User: How does this starting nanobody sit on its target, a DUF4426 domain-containing protein from Aliikangiella?

Target: MIGFNSKLFHLSQYSRRFLLIITSIIAAFSFTTSANEHTVGDVTVNYNALSAAMIPAEVASQYGITRSGRTGIVNIAVSKSGEPVIANIFGHGKNLAGQLKELAFKEIKEEKAIYYIATFTFRDGEKLIFDLQVQAEKKGILIPVKFKQQLYTQ

Starting binder: QVQLQESGGGLVQAGSSLRLACAATGSTFKLFQMGWYRQAPGKQRGMVAIIDNEEDATYADSVKGRFTISRDNAKNTVYLQMNSLKPEDTATYYCHAISINKNSGGQDSRHYWGQGTQVTVSS

Structure prediction before any mutation:
Amino acid sequence: MIGFNSKLFHLSQYSRRFLLIITSIIAAFSFTTSANEHTVGDVTVNYNALSAAMIPAEVASQYGITRSGRTGIVNIAVSKSGEPVIANIFGHGKNLAGQLKELAFKEIKEEKAIYYIATFTFRDGEKLIFDLQVQAEKKGILIPVKFKQQLYTQ
Amino acid sequence: QVQLQESGGGLVQAGSSLRLACAATGSTFKLFQMGWYRQAPGKQRGMVAIIDNEEDATYADSVKGRFTISRDNAKNTVYLQMNSLKPEDTATYYCHAISINKNSGGQDSRHYWGQGTQVTVSS
Repeated sequence: MIGFNSKLFHLSQYSRRFLLIITSIIAAFSFTTSANEHTVGDVTVNYNALSAAMIPAEVASQYGITRSGRTGIVNIAVSKSGEPVIANIFGHGKNLAGQLKELAFKEIKEEKAIYYIATFTFRDGEKLIFDLQVQAEKKGILIPVKFKQQLYTQ
Repeated sequence: QVQLQESGGGLVQAGSSLRLACAATGSTFKLFQMGWYRQAPGKQRGMVAIIDNEEDATYADSVKGRFTISRDNAKNTVYLQMNSLKPEDTATYYCHAISINKNSGGQDSRHYWGQGTQVTVSS
């Protein structure tokens, strides 16, 4: 590592890697879903569930996501009048047998985006039902978001 | 424990009004978010209107301007005033209550549903 020049080089490289990480998360979210979106009033909730194995290793490492083939991710983004907002995300997942998937959402704040990610374990081909309540700006109306997703191990 | 009982459904002609009521048992009604949902045969249950404990309300696009949700915390009752009814409003209407333990990230959320009341709007 070369002194101050290494610091400046790392900032430039870090900025490019940061942009690539954001683009990869957005691309993975967009690729695995065709408009999983729910709008109530001026609040829009984008939601998806996918295998953590589909997340690039750099992204998983950056955000502390276990890239096990048996780890799933719920990804939520909330906007109000077109602008990203913080939110409370309540709820759980379950399979068809009623077995609970506990969800502890972690906020990921990026330059122009706010995401909420929770992880859970799943079996190959498991069909999951997610029952969420989303509260934009951590106050007021609880917006119901319910969806199904079948996941496969990689 | 919360029990919800709907009333006020019936058969009406298009353009008519109905008022649904949902009586709740339990001492914590004022802390709940309340709502009305509906389900037509072969359709998924969908949100119609929700009202929080601060009385802020939001509506499905299909009912905005025609339906009004309100609550009376002294009577533990939530209402849905339905005006200018259309045949498309024909459904079973369900009262819903939810409580959230914000400290647990939602693991302690409780959903309560009524048995439903039928609304049929004839042409």

Expert: With each chain numbered sequentially, the binder's CDR2 residues I50, D52 and T58 gather around target I141, while Q33 in CDR1 hydrogen-bonds to the backbone of target L142. CDR3 reaches across target strand residues F90 and Q133, and its Q107 bonds to the backbone of target L103. All structures and outcomes here are computed predictions, untested by experiment.

User: What does I to Y at position 100 do?

Expert: Computed binding goes down sharply. In CDR3, I100 rests against target F90 and L142, whereas the tyrosine variant cannot be placed reliably. A large ring with a polar tip probably fits this hydrophobic spot poorly.

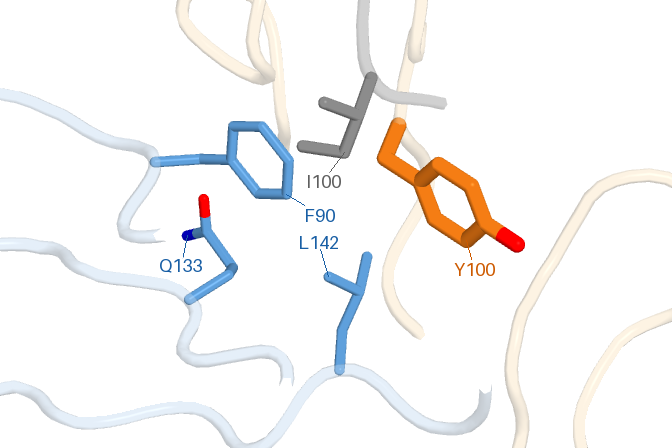
I to Y at position 100, with the old side chain gray, the new one orange, and target F90, Q133 and L142 blue. Each close-up shows one of several predicted models, with close polar atoms joined by dashes; the description keeps to bonds found in a majority of the models.

User: And T to A at position 58?

Expert: This variant is predicted to bind much more tightly and becomes the baseline. The CDR2 threonine lies against target V40 and I141, while alanine only grazes V40. Reduced contact does not explain the gain, though a small side chain may relieve crowding or avoid burying a hydroxyl.

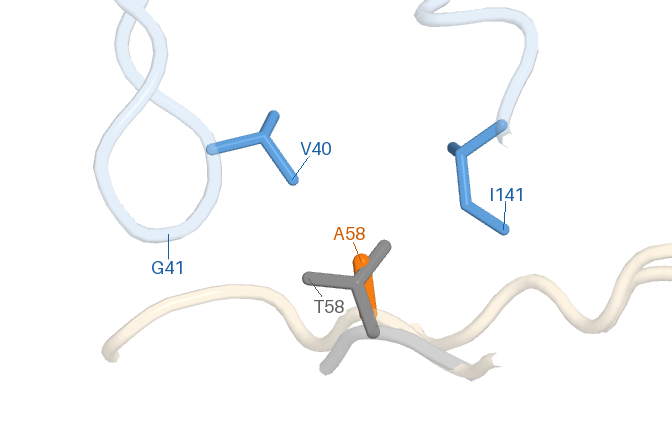
T to A at position 58, beside target V40, G41 and I141.

User: What about D to N at position 52 with H to Q at position 111?

Expert: The pair is computed to be favorable, and both are carried forward. Binder residue 52 loses its charge and stays against target I141. In CDR3, residue 111 trades contact with target Q133 for a hydrogen bond to D131, and Q107 gains a bond to the backbone of target G91. Either substitution could be responsible.

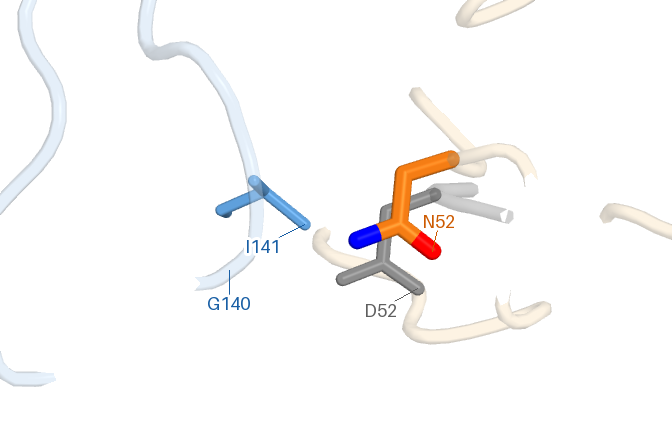
D to N at position 52, near target G140 and I141.

User: How does K to I at position 102 fare?

Expert: It is predicted to bind more weakly, so lysine stays. K102 in CDR3 leans on target F90, but isoleucine finds no lasting partner, and binder Q107 loses its bonds to the target backbone at G91 and L103. Lysine's longer reach may help seat the loop.

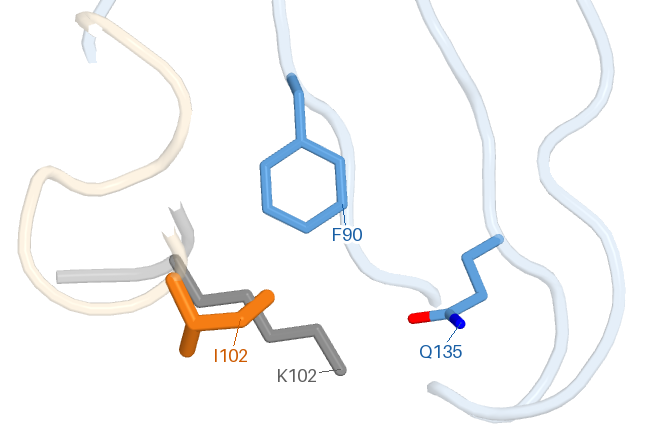
K to I at position 102, with target F90 and Q135.

User: And I to M at position 100?

Expert: Computed binding goes down, leaving the baseline unchanged. Isoleucine touches target F90, Q133 and L142, while methionine keeps only L142. Binder D108 gains a salt bridge to target K94, but binder Q107 loses its bond to target L103. A compact, branched shape seems to suit this position better.

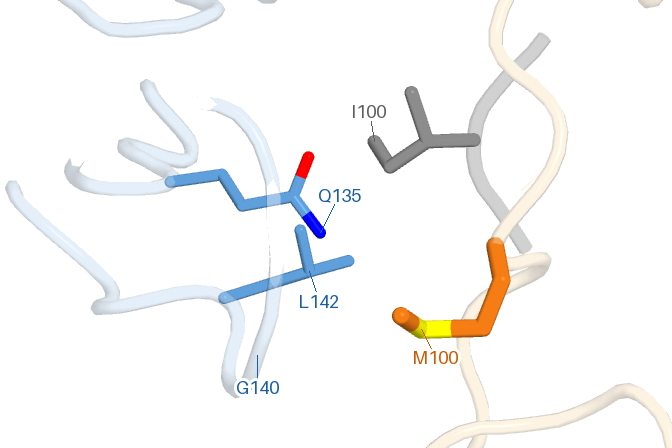
I to M at position 100, near target Q135, G140 and L142, with the old binder overlaid on the new pose.

User: What happens with F to Y at position 32?

Expert: Predicted binding is essentially unchanged, and the baseline stands. Neither ring at this CDR1 position engages the target consistently, so the added hydroxyl apparently has little to act on.

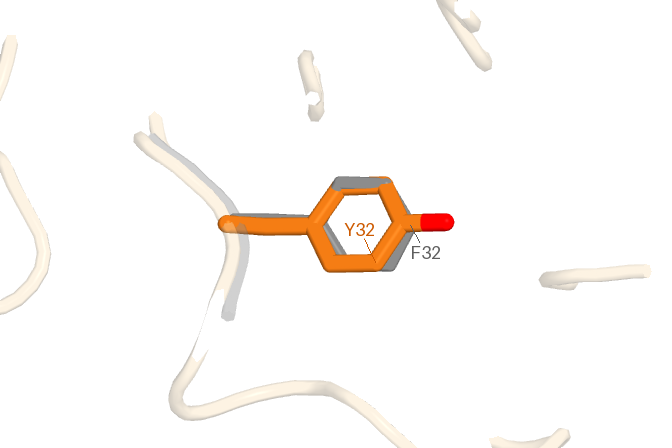
F to Y at position 32, with no target residue close enough to draw.

User: What about I to L at position 50 with A to F at position 58?

Expert: This step is computed to be strongly unfavorable and is dropped. Leucine preserves the contact with target I141, and phenylalanine presses on V40 and I141, which alanine only brushes. However, binder Q107 loses its bonds to target G91 and L103. Bulk in CDR2 may disturb the fit elsewhere, though the substitutions' effects cannot be separated.

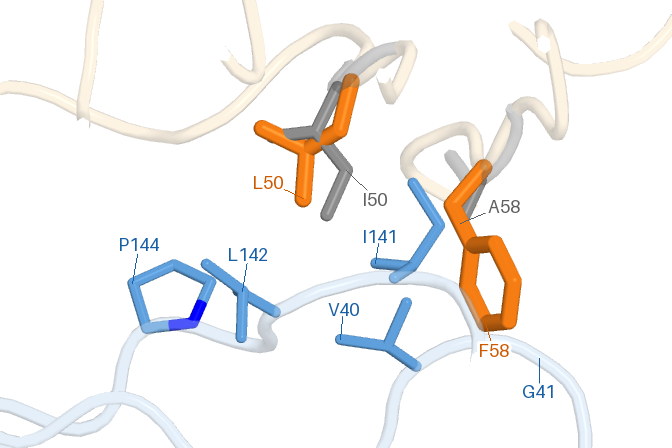
I to L at position 50 and A to F at position 58, near target V40, I141 and P144.

User: And F to S at position 29 together with F to Y at position 32?

Expert: Computed binding stays about level, so neither is kept. Binder residue 29 has no stable contact either way. Y32 now hydrogen-bonds to target Q135 and the G140 backbone and touches L142. Meanwhile, binder K102 leaves target F90 and binder Q107 loses its bonds to the target backbone, so gains and losses may cancel.

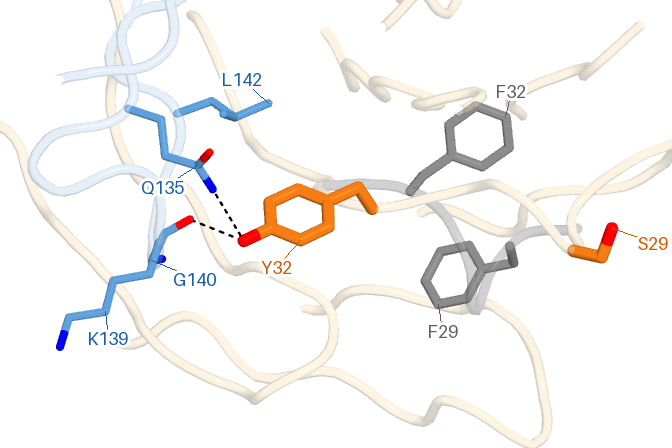
F to S at position 29 and F to Y at position 32, with target Q135, G140 and L142.

User: What comes of Q to L at position 33 with I to L at position 98?

Expert: The variant is predicted to bind far more weakly and is set aside. In the baseline, Q33 bonds to the backbone of target L142 and I98 meets target Q133; afterward, no dependable pose emerges. Leucine's side chain cannot make glutamine's hydrogen bond, a plausible cause that this pair does not isolate.

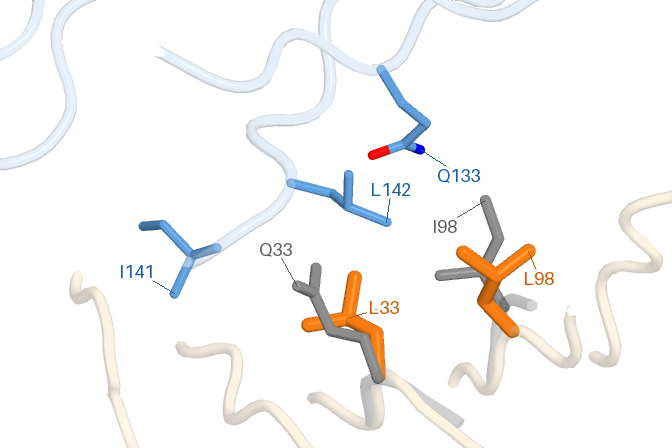
Q to L at position 33 and I to L at position 98, overlaid on the earlier pose beside target Q133, I141 and L142.

User: How about N to K at position 52 with A to L at position 57?

Expert: Together they are computed to be unfavorable, and the baseline holds. Binder residue 52 moves from target I141 to G140, bonding to its backbone, while residue 57 only skims I141 either way. The cost may lie in CDR3, where Q107 and Q111 lose their bonds to target G91 and D131.

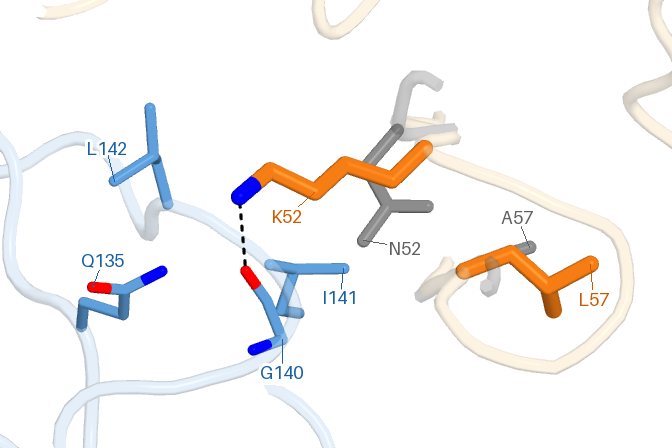
N to K at position 52 and A to L at position 57, near target G140 and I141.

User: And D to Y at position 56 with I to L at position 98?

Expert: Computed binding goes up, making this the baseline. Binder D56 hardly reaches target G140 and I141, whereas tyrosine lies against K139. Binder residue 98 moves from target Q133 to L142 and P144, plausibly better company for a hydrophobic side chain. The pose shifts: binder N52 gains a bond to the backbone of target K139, Q33 and A58 settle against target I141, and I100 leaves target F90. Neither substitution can take sole credit.

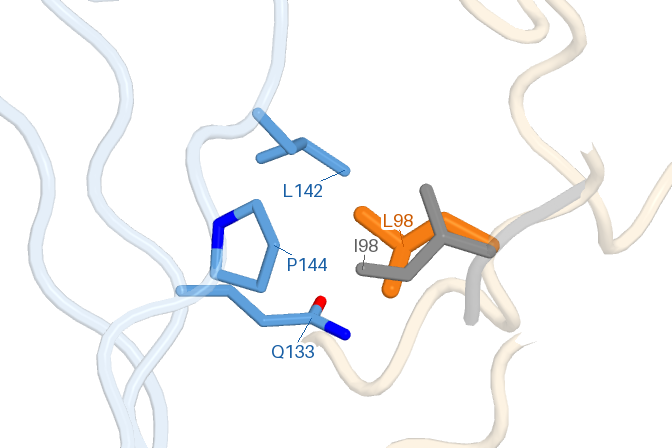
I to L at position 98, near target Q133, L142 and P144, with the old binder overlaid on the new pose.

User: What about D to K at position 108 with S to L at position 109?

Expert: Predicted binding falls steeply, so both are discarded. In the baseline's CDR3, D108 hydrogen-bonds to target H92 and forms a salt bridge with K94, while S109 bonds to target D131 and Q133. In the variant's shifted pose, lysine has no steady partner and leucine rests on target F90 and Q133. That packing apparently cannot replace the polar network, and target K94 may repel the new lysine.

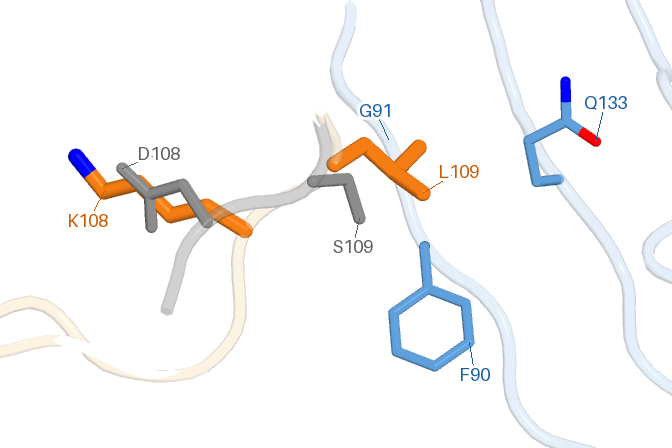
D to K at position 108 and S to L at position 109, near target F90, G91 and Q133, with the old binder overlaid on the new pose.

User: What does S to F at position 99 do?

Expert: It is computed to be highly unfavorable, and serine stays. The backbone of binder S99 bonds to target Q133. Phenylalanine holds no contact, the pose moves, and binder N101 also loses its backbone bond to Q133. The ring probably keeps this stretch of CDR3 from lining up with the target strand.

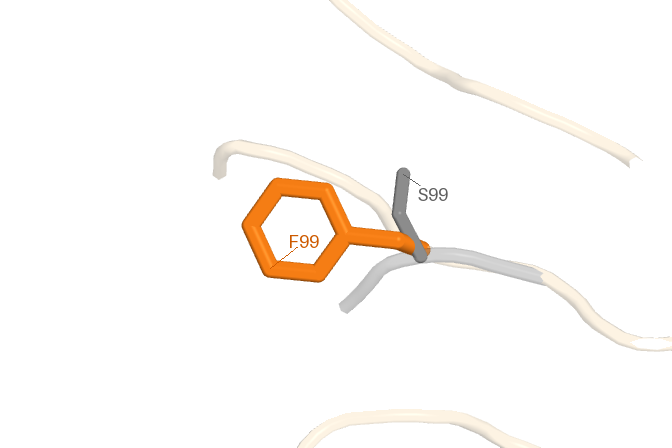
S to F at position 99, with the old binder overlaid on the new pose and no target residue close enough to draw.

User: And L to S at position 98?

Expert: Computed binding drops a long way, so leucine is retained. It nestles against target L142 and P144, while the serine variant has no reliable placement. A small polar side chain likely leaves that hydrophobic patch uncovered.

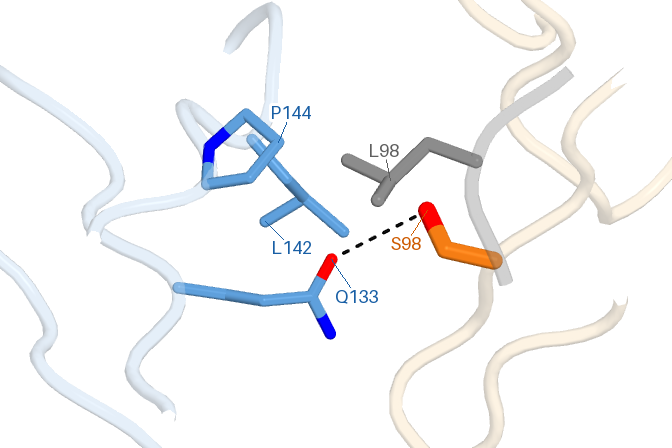
L to S at position 98, with target Q133, L142 and P144.

User: How does Q to D at position 33 turn out?

Expert: It is predicted to bind much more weakly and is not kept. Binder Q33 touches target I141 and L142 and bonds to the L142 backbone; with aspartate, the pose is uncertain. Since the earlier pair containing L33 also fares badly, glutamine's reach and neutral amide may both matter.

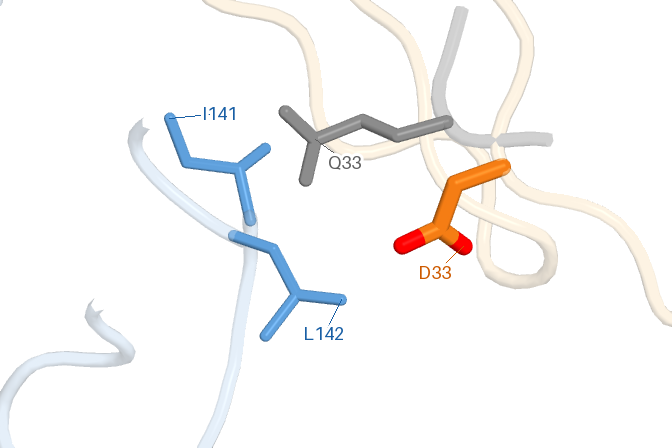
Q to D at position 33, beside target I141 and L142.

User: What about K to M at position 102 with D to I at position 108?

Expert: This step is computed to be very unfavorable, and the baseline remains. Methionine only brushes target F90, where lysine rests, and isoleucine gives up aspartate's links to target H92 and K94. The pose shifts, taking binder Y56 off target K139. Losing D108 again looks costly, although it is never changed alone.

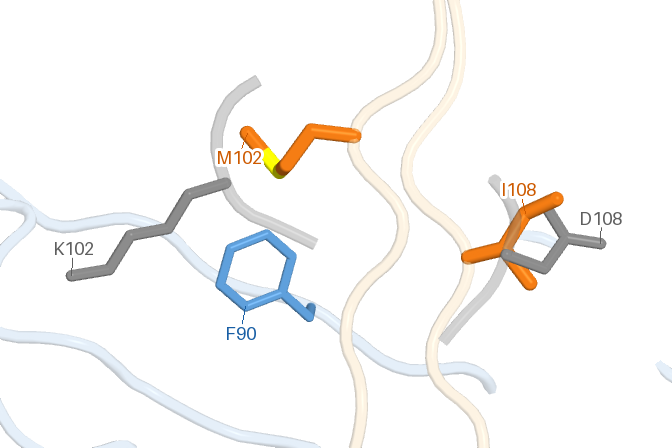
K to M at position 102 and D to I at position 108, near target F90, with the old binder overlaid on the new pose.

User: And Y to R at position 56 with K to G at position 102?

Expert: Computed binding goes down greatly, so neither is adopted. Binder Y56 and K102 contact target K139 and F90, respectively, but the variant has no trustworthy pose. Arginine may be repelled by K139, and glycine may loosen CDR3 while removing the F90 contact.

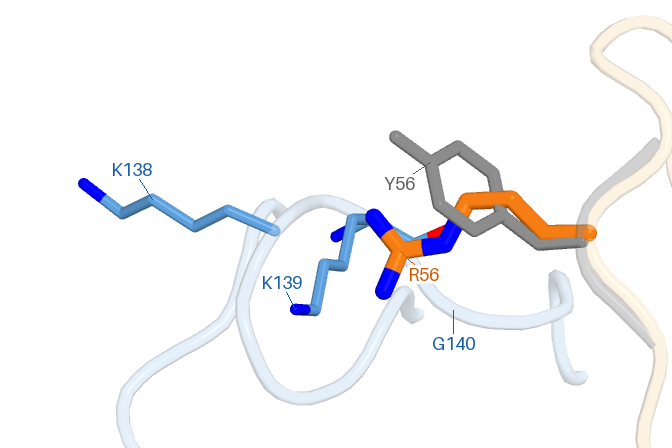
Y to R at position 56, overlaid on the earlier pose near target K138, K139 and G140.

User: Which design comes out best overall?

Expert: It carries D to N at position 52, D to Y at position 56, T to A at position 58, I to L at position 98 and H to Q at position 111. It is predicted to bind much more tightly than the start, with a confidently modelled interface.

Final binder: QVQLQESGGGLVQAGSSLRLACAATGSTFKLFQMGWYRQAPGKQRGMVAIINNEEYAAYADSVKGRFTISRDNAKNTVYLQMNSLKPEDTATYYCHALSINKNSGGQDSRQYWGQGTQVTVSS

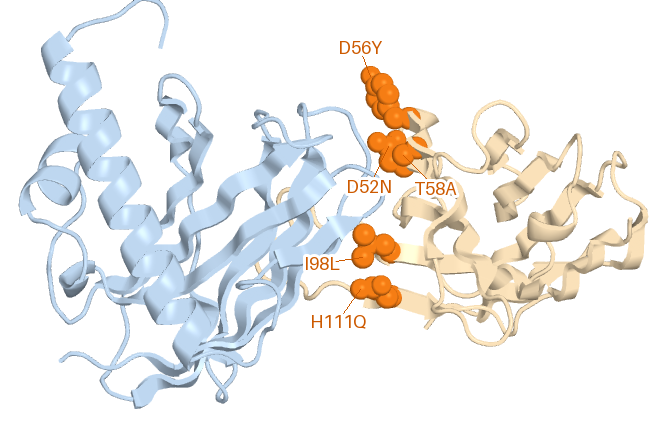
The final complex, with the target pale blue, the binder pale orange, and side chains that differ from the start as orange spheres.

User: What does this target want from a binder?

Expert: The predictions favor a close fit around target K139 to P144. On the binder, that means glutamine at 33 and asparagine at 52 for hydrogen bonds to the target backbone, branched hydrophobic residues at 50, 98 and 100, a small residue at 58, and tyrosine at 56. Along the target strands, they favor backbone bonds from binder S99 and N101 to target Q133, lysine at 102 against target F90, aspartate at 108 facing target H92 and K94, and serine at 109 bonding to target D131 and Q133. The preferences at 50, 52, 56, 108 and 109 are less certain, resting on contacts and paired substitutions.

The predictions argue against bulk at 99 and probably 58, tyrosine or methionine at 100, a small polar residue at 98, an acid at 33, and giving up CDR3's polar bonds for hydrophobic contact.